Researcher: The target is an LmbE family N-acetylglucosaminyl deacetylase from Chloroflexota.
Target sequence: MPTALVIAAHPDDGELGCGGYVLQLVEAGWTVHWVVTTNGAKGTADRAMPRERLIALRREEQAEACRRLGTEPPRMLGYEDGELAYSRELVGALVRAIRETRPLLVLTHDPTDFIIRDRFINHADHRATGAAALDAVYPAARDHLNFPEQVAEGLEPWRVREVLLWNTNQPNFEVEIGAQLERKVWALAAHGSQFGETEALARFAQERWRTGEGRYVERFRRVVLDF
Starting binder, an 86-residue minibinder: GVDPAVKALEKYLKEIKKEFKGKKMNKKARRYFDEIVILALKGQFKLLNMDADGKGTDEKFEKVARKYKRAMKKVLDKLRAEMAKN

The two are predicted to dock like this:
Amino acid sequence: MPTALVIAAHPDDGELGCGGYVLQLVEAGWTVHWVVTTNGAKGTADRAMPRERLIALRREEQAEACRRLGTEPPRMLGYEDGELAYSRELVGALVRAIRETRPLLVLTHDPTDFIIRDRFINHADHRATGAAALDAVYPAARDHLNFPEQVAEGLEPWRVREVLLWNTNQPNFEVEIGAQLERKVWALAAHGSQFGETEALARFAQERWRTGEGRYVERFRRVVLDF
Amino acid sequence: GVDPAVKALEKYLKEIKKEFKGKKMNKKARRYFDEIVILALKGQFKLLNMDADGKGTDEKFEKVARKYKRAMKKVLDKLRAEMAKN
Repeated sequence: MPTALVIAAHPDDGELGCGGYVLQLVEAGWTVHWVVTTNGAKGTADRAMPRERLIALRREEQAEACRRLGTEPPRMLGYEDGELAYSRELVGALVRAIRETRPLLVLTHDPTDFIIRDRFINHADHRATGAAALDAVYPAARDHLNFPEQVAEGLEPWRVREVLLWNTNQPNFEVEIGAQLERKVWALAAHGSQFGETEALARFAQERWRTGEGRYVERFRRVVLDF
Repeated sequence: GVDPAVKALEKYLKEIKKEFKGKKMNKKARRYFDEIVILALKGQFKLLNMDADGKGTDEKFEKVARKYKRAMKKVLDKLRAEMAKN
């Protein structure tokens, strides 16, 4: 069974970035694993919301979103939302996930640029997550000398074959997702603390993913690692 | 416009959610509930696409909304039957 791993910074990021393509992978018989690096703890305007309650809620919402997509339950790494930095420790946690799940394909944030299409500032947590994920894919997961304590535990080196990067300035791979659009939005709706009515989500999806030709697409930078 | 038809599907979905709020659903009931949500979304996307393509009238939008409400109702009948089991 082919395996993929999604590595996202915040709850809902992976559904936004690749939910349509993930649905296609699941429909094609892939096992899809999910990592979220942060706890989502800054995702409320409710001044009365207890921090630990929000963290638990975001975890439950992410688990339900993964169920709706048909993926494995998410691995929540628990780093603090808004405060994630690139570190060897973060790379190590992602290497562990790669060695445990042995994915052919990793999907994550494009960490390359601070400004995306003159429309967004690329969130620091996205950059840190994407950068650590790329380093985890190559070279760190591939050899026994990186994180050798994991190899001693029986987590053997692994070679990821492809990476798809969402929210990129350099898209080179496009997926038509019209057949998966309703299920993508349904998965997003699991994040009730972040999203309102289905009508609002449907309008958001039309604005975000509908092309001028009336097709719905997700776009990625695709990196093939044929070595 | 298309807005009343899109909102009619949302309103119907909200009524269904309210009917089952706080009630436990077994796996089969949950699958019916999820199907109802998906049908509402399918109707909403069809309406929004028709409008974006310039292919609708008020009458056509209302007809689409009624079609999807009927489809939702058929699944709702199954959900209600499943929820009524001991």
Everything here, structures and binding effects alike, comes from computation and not from any measurement. The first variant pairs K7H with D53T. What do the old residues touch?

Modeller: Binder K7, on helix 1, only grazes target E199. Binder D53, near the end of the helix 2 contact surface, forms a salt bridge with target R210. Together the mutations are predicted to be strongly deleterious, so the starting design remains the incumbent. The model doesn't settle on a bound arrangement, so there are no new contacts to read. Threonine has no charge to offer R210, which may contribute, but the pair can't be separated.

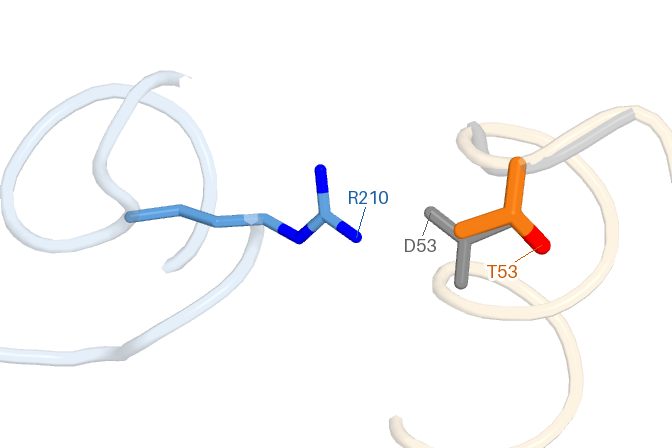
Binder D53T beside target R210, with the old side chain in gray, the new one in orange and the target in blue, laid onto the earlier design's pose. Each close-up shows one of several predicted models, with close polar atoms joined by dashes; the description keeps to bonds found in a majority of the models.

Researcher: Next is D34L alone, on helix 2. Binder D34 packs against target W186, and a leucine could do that too.

Modeller: Even so, predicted affinity falls sharply, and the incumbent stays. No trustworthy bound arrangement emerges for L34. Target R67 is nearby, so losing a negative charge here is a plausible cause, though the starting contacts list only the W186 packing.

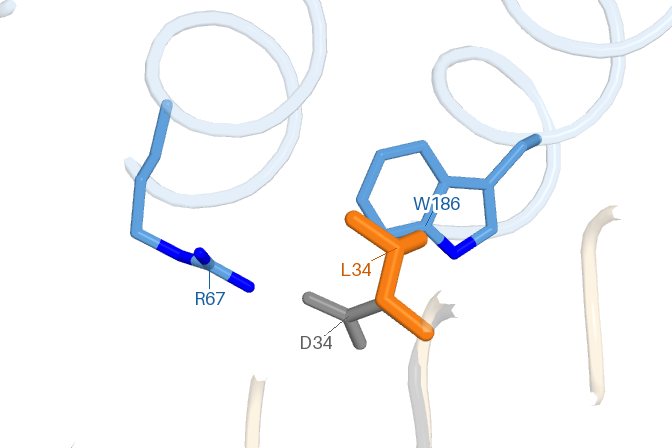
Binder D34L near target R67 and W186, laid onto the earlier design's pose.

Researcher: What about L41M? Binder L41 sits mid-helix 2, packed against target E182, V185, W186 and T198.

Modeller: This swap is computed to be unfavorable, by a plain margin, and is not kept. M41 still packs on V185, W186 and T198 but loses E182, while binder F45 loses its contact with target Y216. Methionine is greasy too, so the likely issue is shape: it seems to fill this spot less well than leucine.

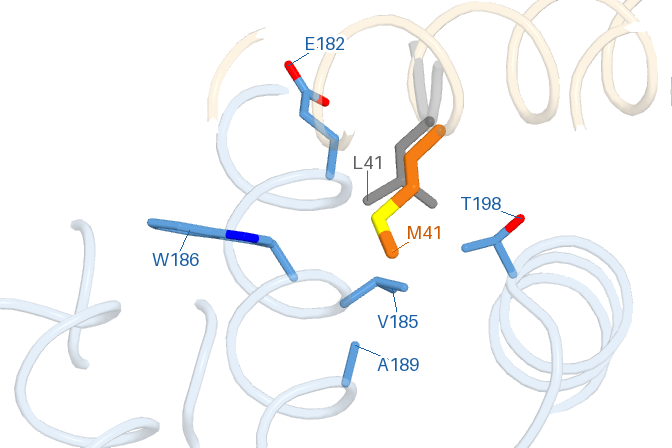
Binder L41M among target E182, V185, W186, A189 and T198.

Researcher: The next variant combines K14N with D53W. Binder K14, on helix 1, packs on target E197 and forms a salt bridge with it; D53 pairs with target R210.

Modeller: Predicted affinity drops by a large amount, leaving the incumbent in place. N14 holds no steady contact, and W53 packs on target G212 and E213 instead of pairing with R210. Nearby, binder L48 and N49 lose hydrogen bonds to Q206 and R210, and F45 loses Y216. Two salt bridges vanish at once, a likely reason, but their shares are unknown.

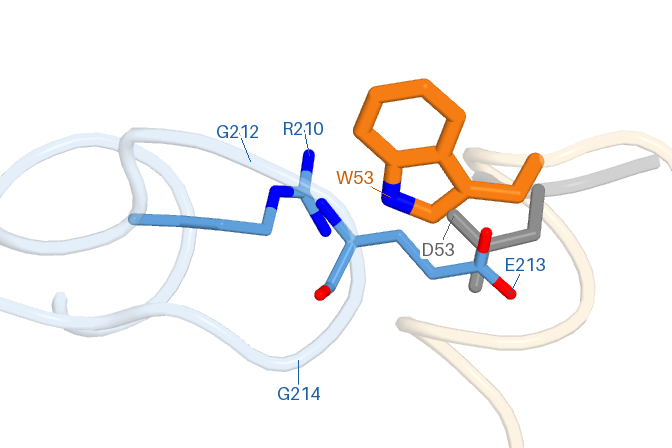
Binder D53W beside target R210, G212, E213 and G214.

Researcher: Then K14P together with D34S, touching the E197 salt bridge and the W186 packing.

Modeller: The pair is predicted to be highly deleterious, and the incumbent is unchanged. Again the modelled complex is too uncertain to give contacts. Both mutations remove a charge, and proline also tends to disrupt a helix; either could matter, and nothing here tells them apart.

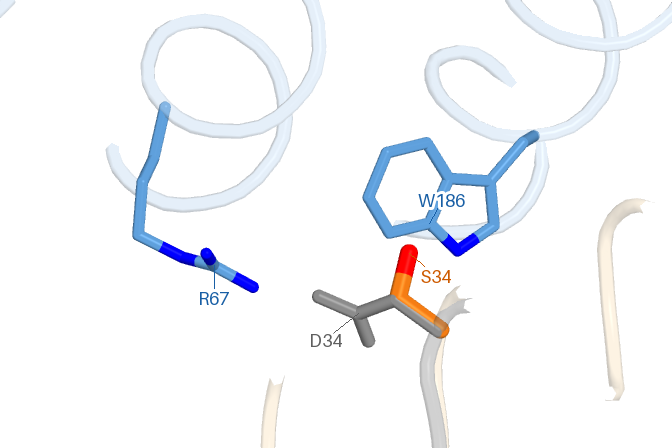
Binder D34S near target R67 and W186, laid onto the earlier design's pose.

Researcher: Now D3S with F45R. What do those positions do beforehand?

Modeller: Binder D3, at the start of helix 1, forms a salt bridge with target R203. Binder F45, on helix 2, packs into a patch made by target L181, E182, V185, A202, A205 and Y216. The double mutation is computed to be very unfavorable and is dropped. No dependable pose results. A charged arginine is a poor match for the greasy part of that patch, which probably hurts, though losing the D3 charge may also count.

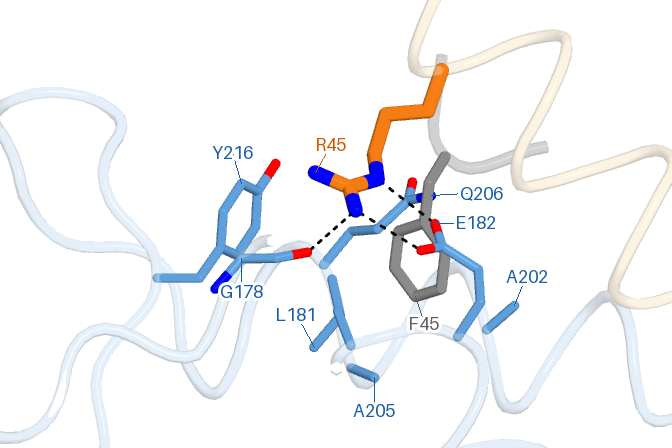
Binder F45R facing target G178, L181, E182, A202, A205, Q206 and Y216.

Researcher: The following variant carries E10D and N49D. Binder E10, on helix 1, packs on target E197, T198 and E199 and hydrogen-bonds to T198 and to the backbone of T198 and E199, despite the like charge of E197. Binder N49, on helix 2, hydrogen-bonds to target R210 and Y216.

Modeller: Predicted affinity rises plainly, and this variant becomes the incumbent. D10 keeps the hydrogen bonds but packs only on E199. D49 forms a salt bridge with R210 and still hydrogen-bonds to Y216. Binder L13 gains packing on T198, while I38, Q44 and F45 each lose a contact. The new charge opposite R210 is an attractive explanation, but the two mutations arrive together.

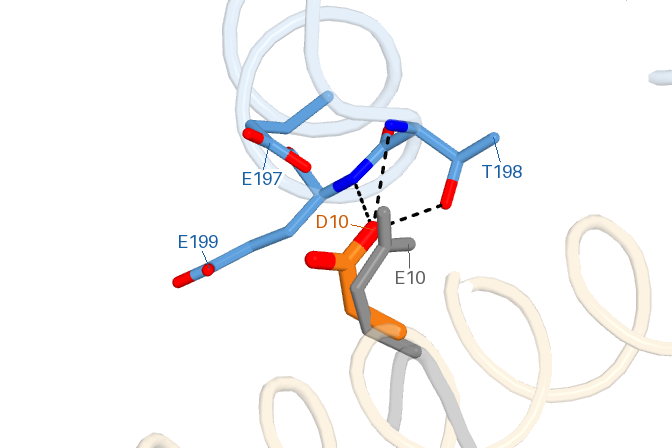
Binder E10D beside target E197, T198 and E199.

Researcher: D10E on its own would put the glutamate back while keeping D49. D10 now hydrogen-bonds to T198 and to the backbone of T198 and E199.

Modeller: That reversal is predicted to be neutral, and the incumbent stays. E10 regains packing on E197 and T198 and keeps the backbone hydrogen bonds, but loses the other one to T198. Both residues are acids, differing by one carbon in length, which fits the small effect.

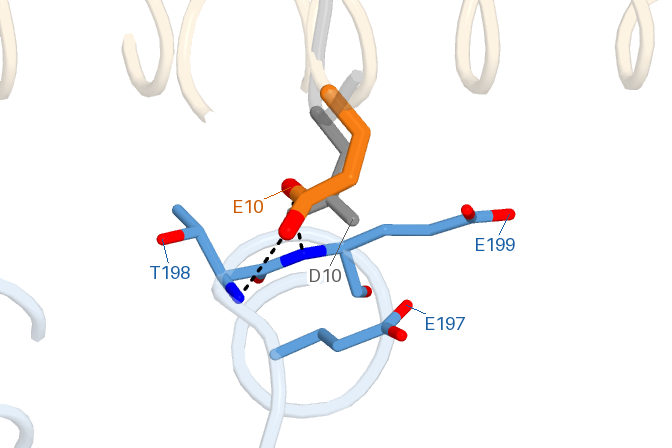
Binder D10E beside target E197, T198 and E199.

Researcher: And K23L, in the loop between the helices?

Modeller: Binder K23 has no steady contact with the target. The mutation makes essentially no difference to predicted affinity, so it isn't carried forward. L23 touches nothing either, and a position away from the interface would be expected to matter little.

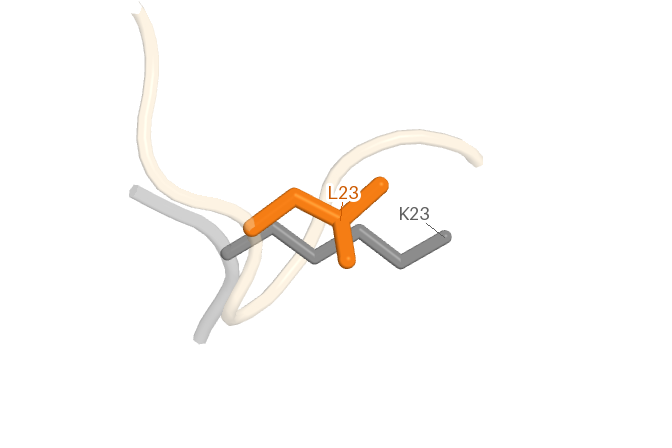
Binder K23L in the loop, with no target residue close enough to be drawn.

Researcher: D10E returns, this time with F33A. Does binder F33 reach the target?

Modeller: No, F33 is on helix 2 without steady target contact; D10 is as before. The combination comes out level with the incumbent, which remains. E10 packs on target E197 and keeps a hydrogen bond to the E199 backbone, A33 touches nothing, and binder L13 loses T198. The acid at position 10 is preserved, and that may be enough.

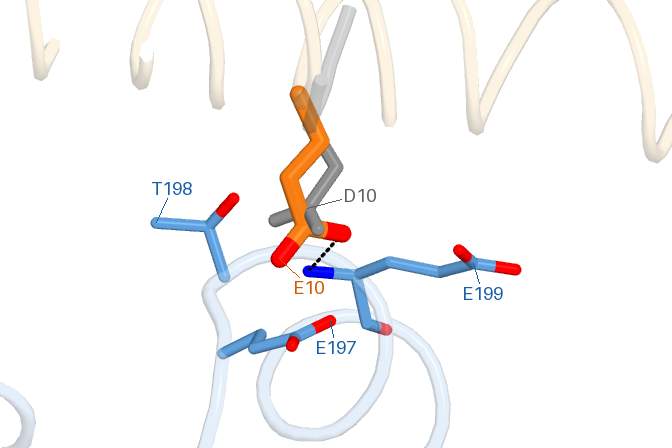
Binder D10E, from the variant that also carries F33A, beside target E197, T198 and E199.

Researcher: Next, K14G plus L48I. K14 still pairs with target E197, and binder L48, on helix 2, packs on target A202 and R203 while its backbone hydrogen-bonds to Q206.

Modeller: Computed binding is plainly less favorable, and the incumbent holds. G14 has no steady contact. I48 packs on A202, R203 and Q206, but the backbone hydrogen bond is gone. Glycine has no side chain to answer E197, a likely part of the loss; the effect of L48I can't be isolated.

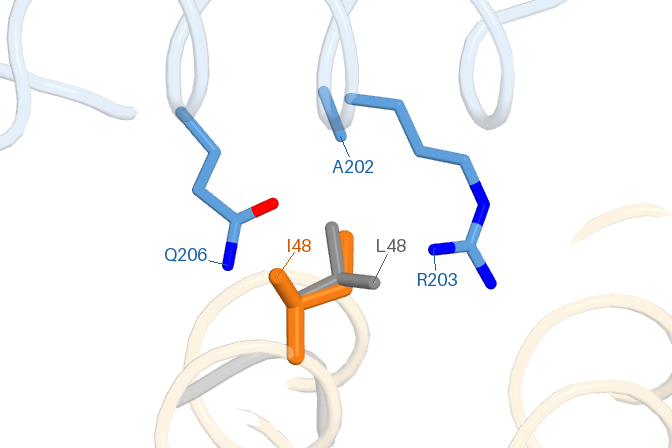
Binder L48I beside target A202, R203 and Q206.

Researcher: V37Q replaces a greasy helix 2 residue that packs on target W186 with a polar one. How does it fare?

Modeller: It is predicted to be beneficial, a plain gain, and becomes the incumbent. Q37 still packs on W186 and adds a hydrogen bond to it. Binder R30 also gains packing on target R67, while L41 loses T198. Glutamine probably suits this spot because it can both pack and hydrogen-bond.

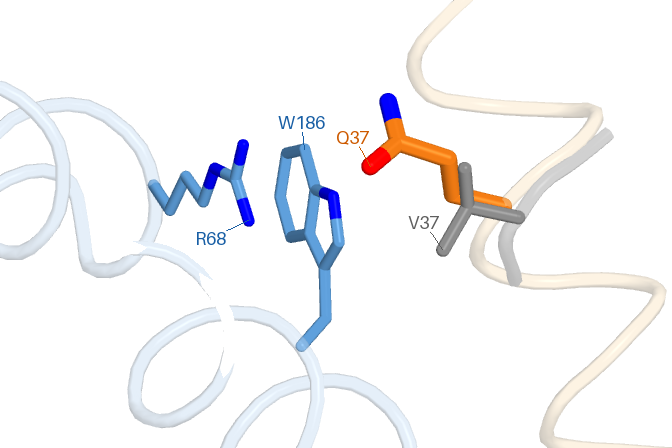
Binder V37Q beside target R68 and W186.

Researcher: Q44M goes the other way, polar to greasy. Binder Q44, on helix 2, makes only light contact with target T198, E199 and A202.

Modeller: Predicted affinity rises again, clearly, and this variant is the new incumbent. M44 packs firmly on all three residues, and L41 regains T198. Binder D10 loses its hydrogen bonds to T198 and its backbone, but keeps the one to the E199 backbone. The likely gain is a longer, greasy side chain covering more of the surface.

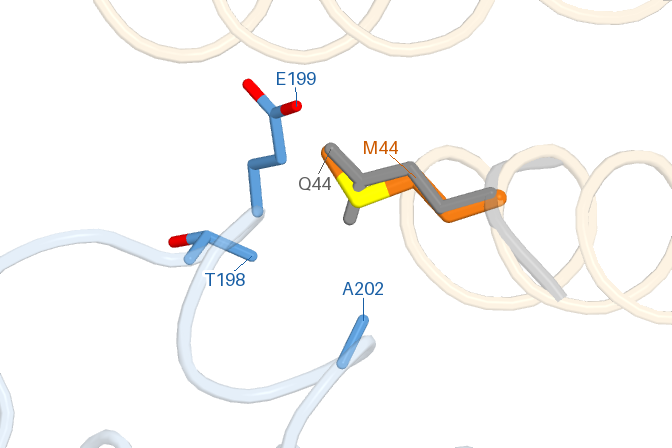
Binder Q44M beside target T198, E199 and A202.

Researcher: D34F tests an aromatic residue next to target W186. What does D34 do in this incumbent?

Modeller: It packs on W186 and forms a salt bridge with target R67, with the like charge of target E64 close by. The phenylalanine is computed to be severely unfavorable, and the incumbent stays. F34 finds no steady contact, and the binder adopts a different pose. Phenylalanine is bulky and can't replace the charge facing R67, so either feature could be to blame.

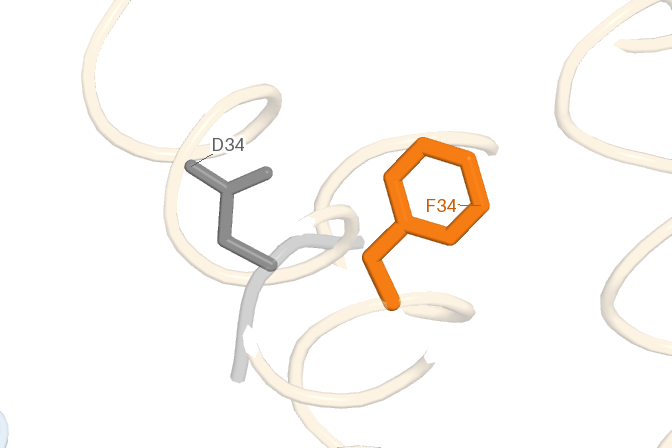
Binder D34F, with the old binder laid onto the new pose and no target residue close enough to be drawn.

Researcher: Now R30K with D49N. Binder R30 packs on target R67 despite the like charge, and D49 pairs with R210 and hydrogen-bonds to Y216.

Modeller: Together they are predicted to be neutral; the incumbent is kept. K30 still packs on R67 and gains a salt bridge with target E64. N49 keeps Y216 but loses the R210 salt bridge. One gain may offset one loss, though the pair can't prove it.

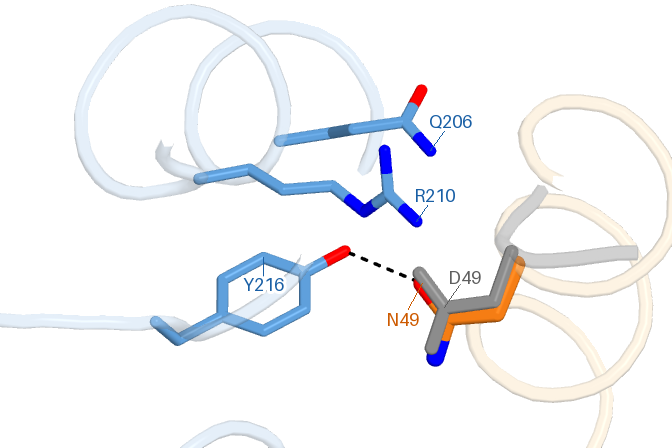
Binder D49N beside target Q206, R210 and Y216.

Researcher: K7G and L48A both trim side chains. K7 now forms a salt bridge with target E199, and L48 packs on A202 and R203.

Modeller: Predicted affinity falls, a plain loss, so the incumbent stands. G7 only grazes E199. A48 keeps the backbone hydrogen bond to Q206 but no longer packs on A202 or R203. Lost charge and lost greasy surface both fit the result, in unknown proportion.

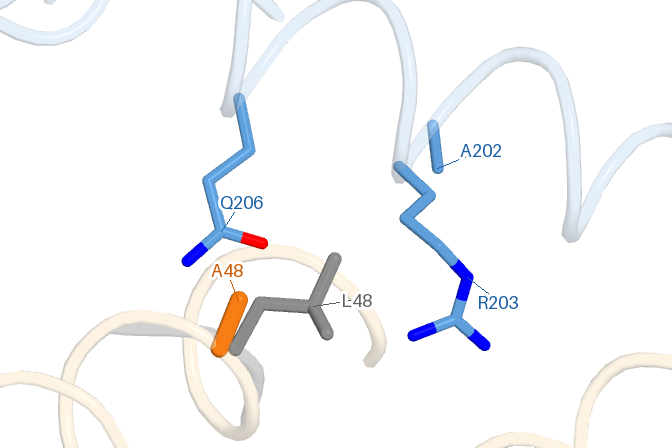
Binder L48A beside target A202, R203 and Q206.

Researcher: F45L is milder than the earlier arginine. F45 packs on target L181, E182, V185, A202 and A205.

Modeller: The change is computed to be about neutral, and the incumbent remains. L45 keeps L181, E182 and A202 but gives up V185 and A205. Elsewhere, D10 loses its E199 backbone hydrogen bond and L41 loses E182. Those losses would suggest a penalty, so the contacts don't explain the result; leucine at least remains greasy.

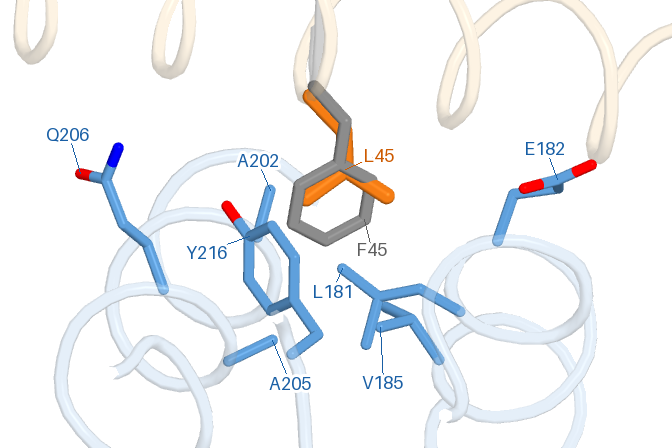
Binder F45L among target L181, E182, V185, A202, A205, Q206 and Y216.

Researcher: Last, D3N with A52V. D3 pairs with target R203, and binder A52, on helix 2, lightly touches Q206 and R210.

Modeller: Predicted affinity holds steady, and the incumbent is not replaced. N3 swaps the salt bridge for a hydrogen bond to R203, V52 touches its neighbors as lightly as before, and D49 gains a hydrogen bond to Q206. Retained polar contact with R203 may be why little changes.

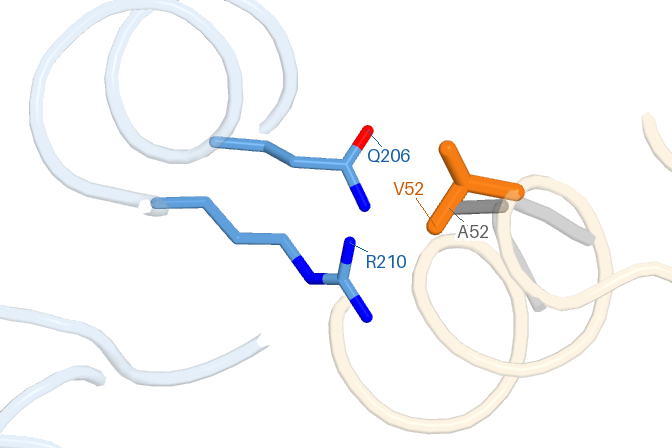
Binder A52V beside target Q206 and R210.

Researcher: So which design finishes on top?

Modeller: The Q44M variant, which differs from the start by E10D, N49D, V37Q and Q44M. Its predicted affinity is far higher than the starting design's.
Final binder sequence: GVDPAVKALDKYLKEIKKEFKGKKMNKKARRYFDEIQILALKGMFKLLDMDADGKGTDEKFEKVARKYKRAMKKVLDKLRAEMAKN

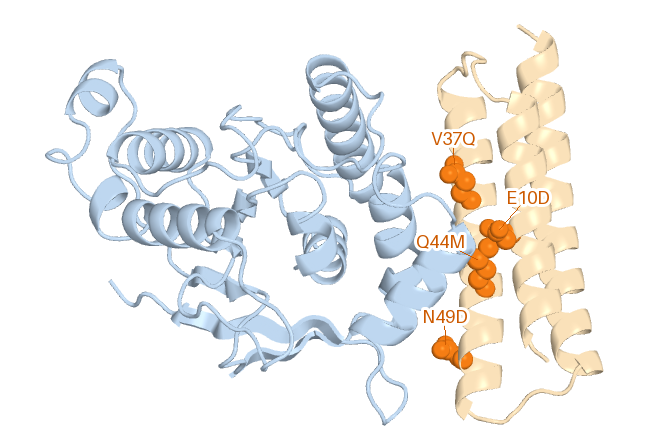
The whole final complex, target in pale blue and binder in pale orange, with the side chains that differ from the start as orange spheres.

Researcher: What does this target want from a binder?

Modeller: The predictions favor a greasy stripe on helix 2 flanked by well-placed charges. Positions 41, 45 and 48 cover the target surface around E182, V185, W186 and A202. Leucine beats methionine at 41; 45 accepts phenylalanine or leucine, while arginine appears only in a failing pair. Leucine at 48 looks worth keeping, though both replacements come with a second mutation. Methionine at 44 adds useful cover, and glutamine at 37 suits W186 better than valine.

Position 34 gives the firmest warning: keep the aspartate near R67. Leucine and phenylalanine each fail badly alone, and serine fails in a pair. Acids at 53 and lysine at 14 also look important, facing R210 and E197, but every test there is paired. Lysine at 7, near E199, carries the same doubt. Position 3 seems to need a polar partner for R203, with asparagine tolerated. At 10, either acid works. Aspartate at 49 arrives with a gain, yet asparagine alongside R30K costs nothing, so its own value stays open.

Avoid stripping charges that face opposite charges, and don't expect much from positions such as 23 that never reach the target.